# Tuning a minibinder against a Rhizobium VapC toxin

Our target is a type II toxin-antitoxin system VapC family toxin from an unclassified Rhizobium.

Target sequence: MIVDSCILIDVSRGNQAALNFLLHQNERPAISMLTVVEVMRGVRKTSEETLFRALFEKMACVPVDLDISLRAGEYLRRYGPSHGVDLVDAVIASTAISMQKPLATLNLKHFPMFPDLARPY

Starting binder: GMSMEEVLEEVLELLEELKGDPRYEPAVKAYRSIVAAYRKHGGDDPVIIIFIFMYARVLYLKIKEILERQRRRRRR

Backbone model:
């Protein structure tokens, strides 16, 4: 499964529901490399930075290849104006398609290309 | 630094001081369930271990702060 940054941030801030969700998955969570950028942009404390660096060294972090980039561009053209889909959202959605994995996110409105998406917690 | 297991055991010790306080009983029960899940997985997945550690550190700091405030008020 591909996990959005909001879930990683929730567990880092002591959200029990986020932790329980991640503990009960049958497959390893994976993220976009852009999720790494988004998370590290928001870090304020050295202790948080150290933990996220250790996490990202162990996680499957999917690079943005040409196929992912081309599909993300289509998503931005199609949904950017109408649904507020930004670059990171589009890349995450495209990554989930390329990896043939479900997407886990709290931000359902940002992923109109997945109409059956539900909040994981 | 403390190991993941040492952090989890220290949090359990701190939770014993909150035992019996109805305000914190749900948190005590929830944390014990997470520690039990960690021990059941046997530490075989480093990503899962880091997720648990991220959560445990935050809970540890919150509980320690609560206990310090309670000790200060009892001395007054």
């Amino acid at each position: 499964m591909i996990v959005d940054s909001c879930i990683l941030i929730d567990v880092s801030r002591g959200n029990q529901a986020a932790l329980n969700f991640l503990l009960h998955q049958n497959e390893r969570p994976a993220i976009s490399m852009l999720t790494v950028v988004e998370v590290m942009r928001g870090v304020r404390k050295t202790s948080e930075e150290t933990l996220f660096r250790a996490l990202f060294e162990k996680m499957a972090c999917v690079p943005v290849d040409l196929d992912i980039s081309l599909r993300a561009g289509e998503y931005l053209r199609r949904y950017g104006p109408s649904h507020g889909v930004d670059l990171v959202d589009a890349v995450i959605a495209s990554t989930a398609i390329s990896m043939q994995k479900p997407l886990a996110t709290l931000n359902l409105k940002h992923f109109p290309m997945f109409p059956d998406l539900a909040r994981p917690y | 630094g403390m190991s993941m297991e040492e952090v989890l055991e220290e949090v359990l010790e701190l939770l014993e001081e909150l035992k019996g306080d109805p305000r914190y009983e749900p948190a005590v029960k929830a944390y014990r369930s997470i520690v039990a899940a960690y021990r059941k997985h046997g530490g075989d997945d480093p990503v899962i271990i880091i997720f648990i550690f991220m959560y445990a550190r935050v809970l540890y700091l919150k509980i320690k702060e609560i206990l310090e405030r309670q000790r200060r008020r009892r001395r007054r």

Every structure and outcome here comes from computational prediction rather than from measurement.

## 1. p.Phe51Leu, p.Met54Ile and p.Val58Asn

In simulations, the p.Phe51Leu, p.Met54Ile and p.Val58Asn variant binds far less favorably than the parent sequence, our current best design. All three positions lie on the binder's third helix. In the parent, Phe51 meets a hydrophobic patch including target Leu8, Val11, Leu22 and Leu55, Met54 reaches target Ser12, Leu51, Phe52 and Leu55, and Val58 rests on target Arg13 and Gly14.

The candidate has no reliable docked structure, so we cannot inspect its contacts. Shrinking, branching and adding polarity along one face may disrupt the fit. We keep the parent.

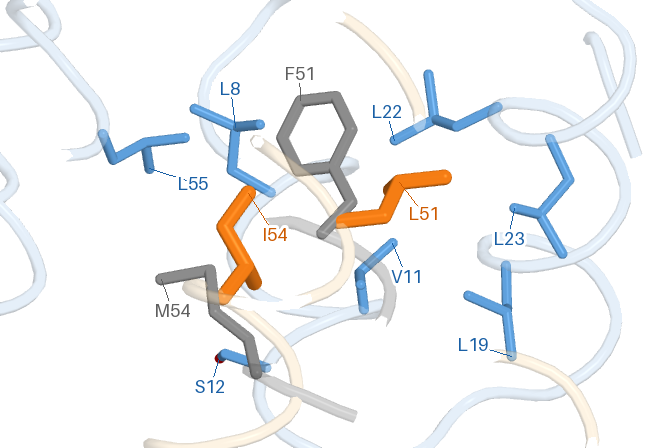
Binder p.Phe51Leu and p.Met54Ile near target Leu8, Val11, Ser12 and Leu55, with old side chains gray, new ones orange and target residues blue. Only one of the repeated predictions is pictured each time, with dashes for its possible hydrogen bonds; the text follows the consensus of the predictions, so the two can differ.

## 2. p.Pro46Met and p.Tyr55Phe

The p.Pro46Met and p.Tyr55Phe variant shows sharply reduced predicted binding. Binder Pro46 ordinarily sits against target Lys58, while binder Tyr55 lies along target Gly14, Asn15, Gln16 and Leu19. Methionine replaces a rigid ring with a flexible chain, and phenylalanine keeps tyrosine's bulk without its hydroxyl. With no convincing complex, we cannot tell which matters. Both are dropped.

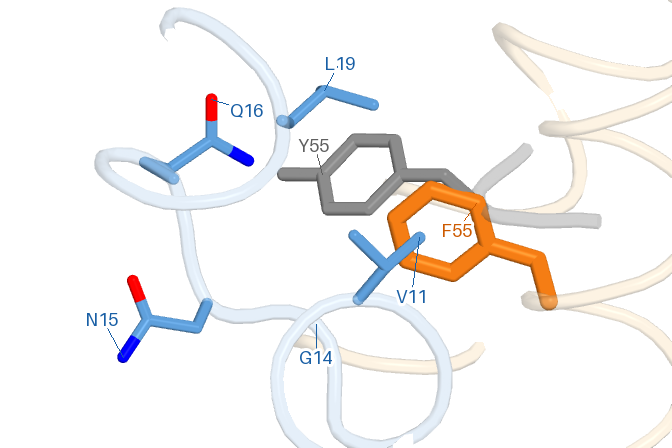
Binder p.Tyr55Phe beside target Gly14, Asn15, Gln16 and Leu19.

## 3. p.Phe51Leu and p.Met54Phe

After p.Phe51Leu and p.Met54Phe, we expect a large loss in affinity. This candidate moves an aromatic ring one turn along the helix, and its placement on the target becomes uncertain. Perhaps the space by target Ser12 and Phe52 suits flexible methionine better than a stiff ring, but the accompanying leucine clouds that inference. The parent stays.

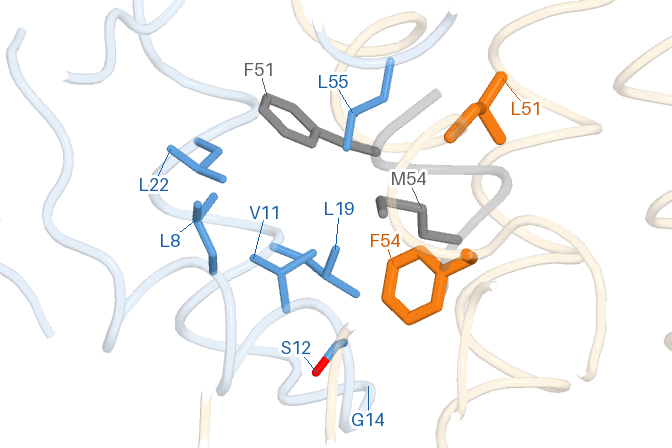
Binder p.Met54Phe and p.Phe51Leu near target Val11, Ser12, Leu22 and Leu55.

## 4. p.Ile50Val, p.Met54Gln and p.Lys62Arg

The sequence containing p.Ile50Val, p.Met54Gln and p.Lys62Arg is predicted to bind much more loosely. In the parent, Ile50 covers target Ala54 and Leu55, and Lys62 only grazes target Arg13. Glutamine has roughly methionine's length, but would bring a polar amide into largely hydrophobic surroundings.

No dependable complex emerges, and we discard the candidate. Notice that Met54 keeps appearing in these losses, although never as the sole mutation.

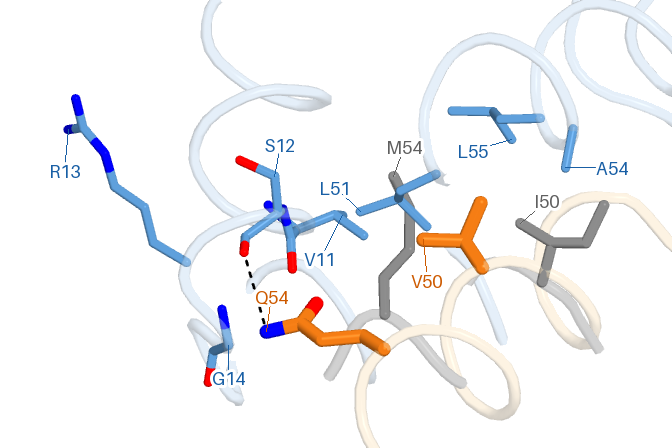
Binder p.Met54Gln and p.Ile50Val near target Ser12, Leu51, Ala54 and Leu55.

## 5. p.Arg39Glu, p.His41Phe and p.Ile48Lys

Introducing p.Arg39Glu, p.His41Phe and p.Ile48Lys produces tighter predicted binding than the parent sequence. On the binder's second helix, His41 merely brushes target Leu23, whereas Phe41 settles against both Leu23 and His24. On the third helix, Lys48 keeps isoleucine's contact with target Leu23 and adds hydrogen bonds to the backbone of target Leu23 and Gln25.

Lysine plausibly suits this spot because its hydrocarbon stem can pack while its amino tip reaches backbone oxygens. Binder position 39 makes no lasting contact either way. Meanwhile, binder Ile34 leaves target Leu19, and binder Phe51 leaves target Met59. We cannot divide the credit, and all three mutations enter the new parent.

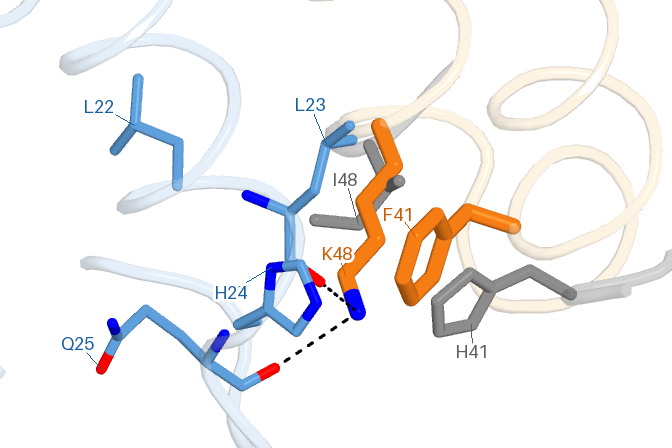
Binder p.Ile48Lys and p.His41Phe beside target Leu23, His24 and Gln25.

## 6. p.Ala37Leu, p.Pro46Arg and p.Lys48Arg

The p.Ala37Leu, p.Pro46Arg and p.Lys48Arg form grips the target far less tightly in the model, with no trustworthy docking. Binder Ala37 lightly touches target Leu23, so leucine might crowd it. Binder Arg46 would put positive charge near target Lys58, and Arg48 might not reproduce lysine's backbone hydrogen bonds. These remain guesses, and none of the mutations is kept.

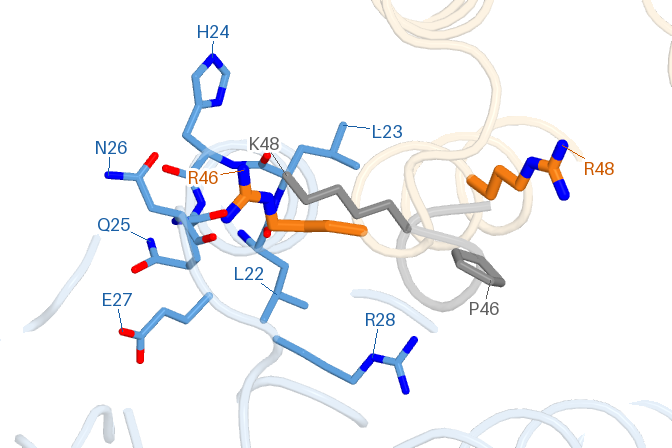
Binder p.Pro46Arg and p.Lys48Arg, laid onto the parent's pose, near target Leu23, Gln25 and Arg28.

## 7. p.Ser33Asn and p.Tyr55Val

In simulations, the p.Ser33Asn and p.Tyr55Val variant binds far more favorably than the parent sequence. Binder position 33, on the second helix, just skims target Gln16 before and after. Binder Val55 keeps tyrosine's contacts with target Gly14 and Leu19 but gives up Asn15 and Gln16.

So the contact area seems smaller, and the contacts alone do not explain the gain. A compact hydrophobic side chain may seat the helix better than an aromatic ring, which would also fit the earlier loss with Phe55. Asn33 may contribute too, and we carry both forward.

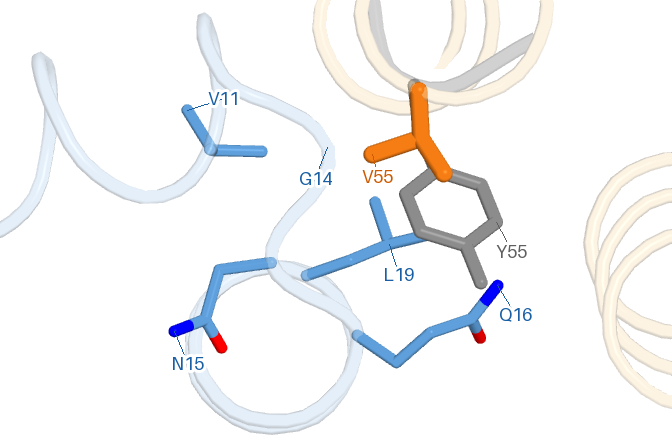
Binder p.Tyr55Val beside target Gly14, Asn15, Gln16 and Leu19.

## 8. p.Pro46Glu and p.Phe51Leu

The p.Pro46Glu and p.Phe51Leu variant shows essentially unchanged predicted binding. Binder Glu46 stays against target Lys58 and adds a salt bridge to it. Binder Leu51 holds target Val11, Leu22 and Leu55 but no longer reaches Leu8 or Pro29.

Elsewhere, the backbone of binder Ala30 gains a hydrogen bond to target Gln16, while binder Lys48 loses its bond to target Gln25. Gains and losses may cancel, and the parent stays. Leucine at binder position 51 is evidently tolerable in this background.

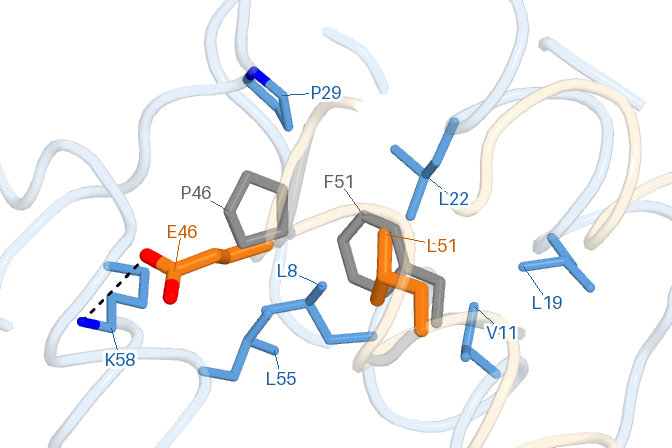
Binder p.Phe51Leu and p.Pro46Glu near target Val11, Leu22, Leu55 and Lys58.

## 9. p.Phe51Met, p.Val55Ser and p.Val58Glu

After p.Phe51Met, p.Val55Ser and p.Val58Glu, the predicted affinity falls steeply, and no clear binding arrangement remains. Both binder valines ordinarily lie against target Gly14. Making them polar while removing the ring at position 51 probably weakens the hydrophobic face. Any attraction between binder Glu58 and target Arg13 fails to rescue the candidate, so we set it aside.

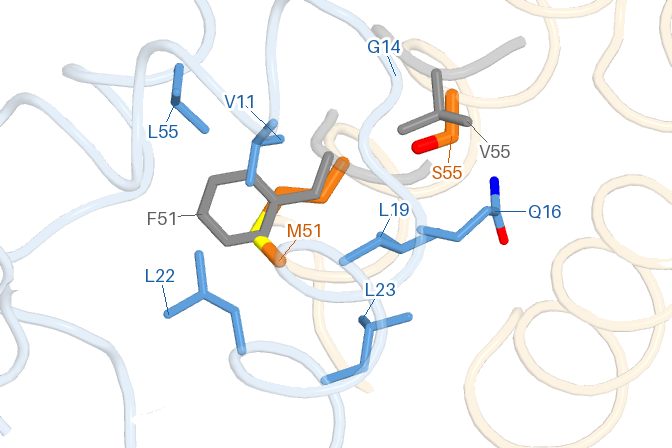
Binder p.Phe51Met and p.Val55Ser near target Val11, Gly14, Leu19 and Leu22.

## 10. p.Val47Ile, p.Phe53Gln and p.Val58His

The sequence containing p.Val47Ile, p.Phe53Gln and p.Val58His is predicted to bind about as tightly as the parent. Binder Ile47 keeps target Lys58 and Met59, exchanging Arg28 for Pro29. Binder Gln53 still leans on target Leu51, suggesting that a ring is dispensable there. Binder His58 preserves valine's packing and hydrogen bonds to the backbone of target Arg13.

However, binder Asp45 loses the salt bridge to target Arg28 that it makes in the parent, and binder Phe51 slips off target Pro29. With no net gain, we retain the parent.

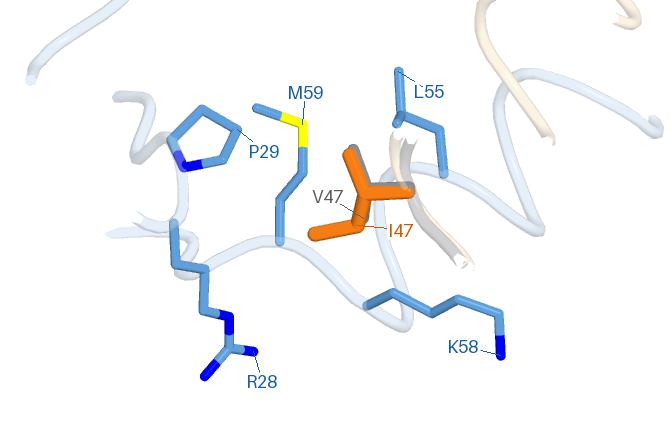
Binder p.Val47Ile among target Arg28, Pro29, Lys58 and Met59.

## 11. p.Gly1Met and p.Phe51Leu

Introducing p.Gly1Met and p.Phe51Leu produces roughly equivalent predicted binding. At the binder's amino terminus, methionine reaches target Ser47, Thr50 and Leu51, where glycine has no stable contact. Binder Leu51 again gives up target Leu8 and Pro29.

As in candidate 8, binder Ala30 gains a bond to target Gln16, Lys48 loses target Gln25, and Met54 loses target Ser12. The shared leucine may be shifting the fit. Neither mutation is adopted.

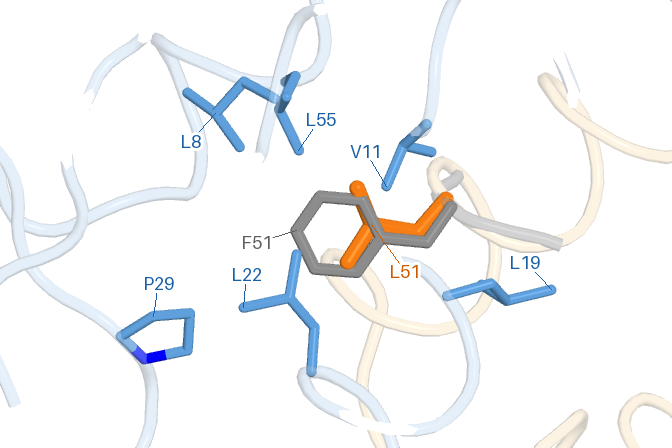
Binder p.Phe51Leu near target Leu8, Val11, Leu22, Pro29 and Leu55.

## 12. p.Phe41Lys, p.Asp45Arg and p.Phe51Leu

The p.Phe41Lys, p.Asp45Arg and p.Phe51Leu form is predicted to grip much less tightly and cannot be placed reliably. Since the leucine is tolerated in candidates 8 and 11, suspicion falls on its companions. Binder Lys41 removes the ring against target Leu23 and His24. Arg45, in a binder loop, would turn the salt bridge with target Arg28 into repulsion. We keep the parent.

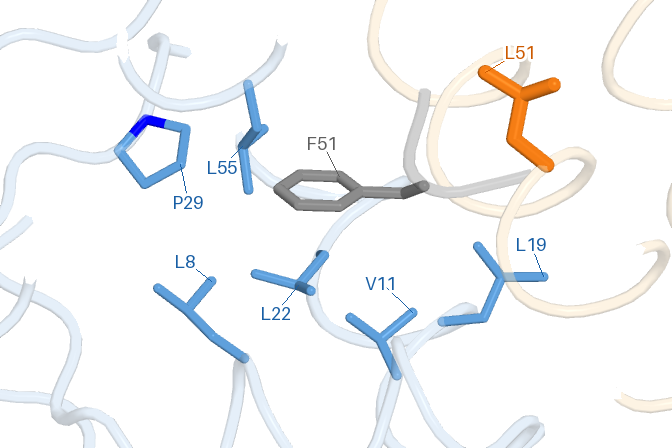
Binder p.Phe51Leu, laid onto the parent's pose, near target Leu8, Val11, Leu22 and Leu55.

## 13. p.Gly1Met and p.Arg57Asn

In simulations, the p.Gly1Met and p.Arg57Asn variant binds about as favorably as the parent sequence. Binder Met1 finds target Thr50 and Leu51, while the shorter Asn57 abandons arginine's glancing contact with target Ser47 and Leu51. Binder Lys48 also loses its bond to target Gln25. Both mutated positions seem peripheral, and the parent stands.

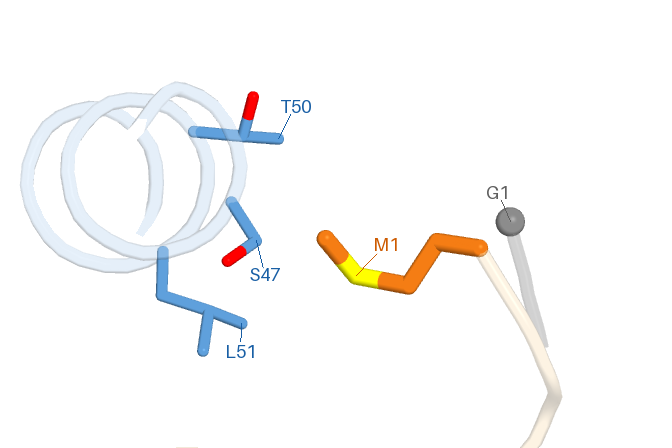
Binder p.Gly1Met beside target Ser47, Thr50 and Leu51.

## 14. p.Lys48Val and p.Phe51Lys

The p.Lys48Val and p.Phe51Lys variant shows greatly reduced predicted binding, without a credible complex. Valine's side chain cannot supply the hydrogen bonds of binder Lys48. Lysine at position 51 would bury a charge among target Leu8, Val11 and Leu22, likely a heavy cost, although we cannot separate the effects. Both are discarded.

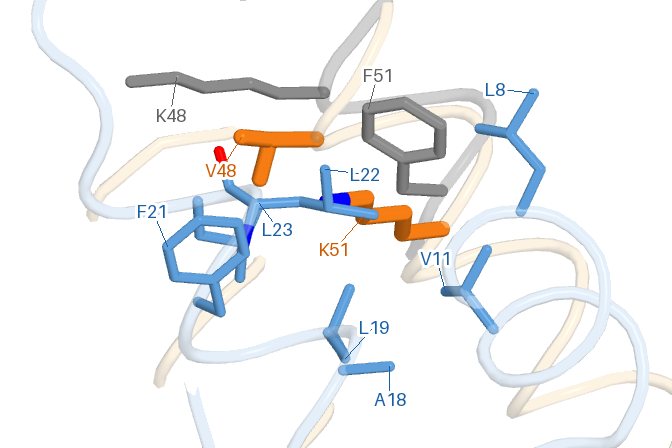
Binder p.Phe51Lys and p.Lys48Val, laid onto the parent's pose, near target Leu8, Val11, Leu22 and Leu23.

## 15. p.Pro46Glu, p.Val58His and p.Arg76Gln

After p.Pro46Glu, p.Val58His and p.Arg76Gln, we expect affinity roughly on a par with the parent. Binder Glu46 again pairs with target Lys58, and binder His58 bonds to the backbone of target Arg13. The binder's terminal position 76 makes no steady contact before or after. The new polar bonds may only repay the cost of displacing water. The parent remains.

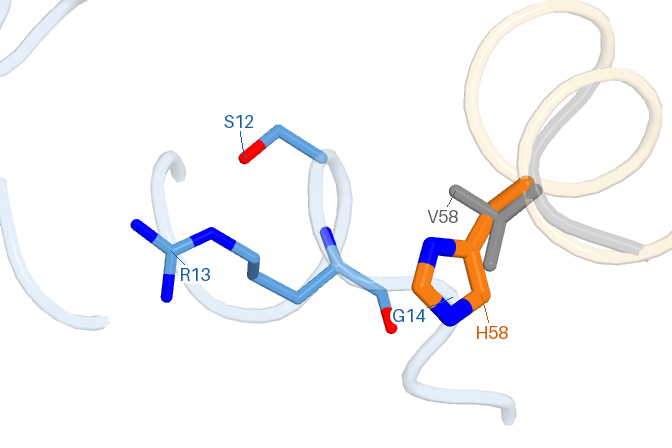
Binder p.Val58His beside target Ser12, Arg13 and Gly14.

## 16. p.Val58His and p.Gln70Arg

The sequence containing p.Val58His and p.Gln70Arg binds with little change in predicted tightness. Binder position 70 has no persistent contact in either form, giving us a fairly clean look at His58. It packs against target Arg13 and Gly14 and repeats its backbone hydrogen bond, while binder Val55 picks up target Val11. Histidine appears acceptable but no better than valine, so we keep the parent.

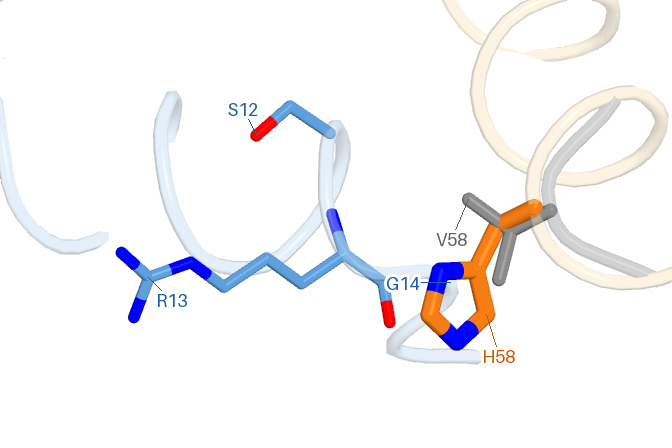
Binder p.Val58His near target Ser12, Arg13 and Gly14.

## What the predictions favor

Our best design is candidate 7, carrying p.Ser33Asn, p.Arg39Glu, p.His41Phe, p.Ile48Lys and p.Tyr55Val. It is predicted to bind far better than the start, with a confidently modelled interface.

Final binder: GMSMEEVLEEVLELLEELKGDPRYEPAVKAYRNIVAAYEKFGGDDPVKIIFIFMVARVLYLKIKEILERQRRRRRR

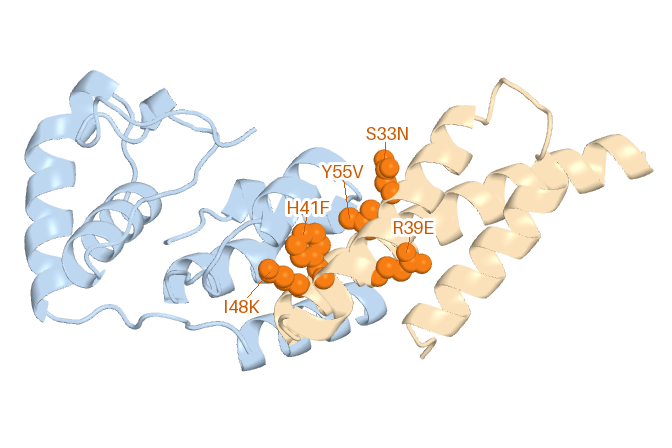
The final complex, with the target pale blue, the binder pale orange and side chains that differ from the start as orange spheres.

The predictions favor a hydrophobic face on the binder's third helix. Phe51 fills the patch around target Leu8, Val11, Leu22 and Leu55, where leucine can also serve. Flexible Met54 lies by target Phe52, with binder Val47, Ile50 and Ile52 extending the packing. Position 55 appears to prefer a small hydrophobic residue against target Gly14 and Leu19, while position 58 accepts valine or histidine.

Around that face, the favored design places an aromatic ring at binder position 41 against target Leu23 and His24, lysine at 48 by the target backbone, and aspartate at 45 opposite target Arg28. Extra polar bonds from binder positions 46 and 58 bring no clear predicted gain.

The predictions argue against replacing binder Met54, putting charge at 51, making 55 polar, or placing arginine at 45 or 46 near the target's positive residues. Each warning comes from combined mutations, so it guides us without establishing a single cause.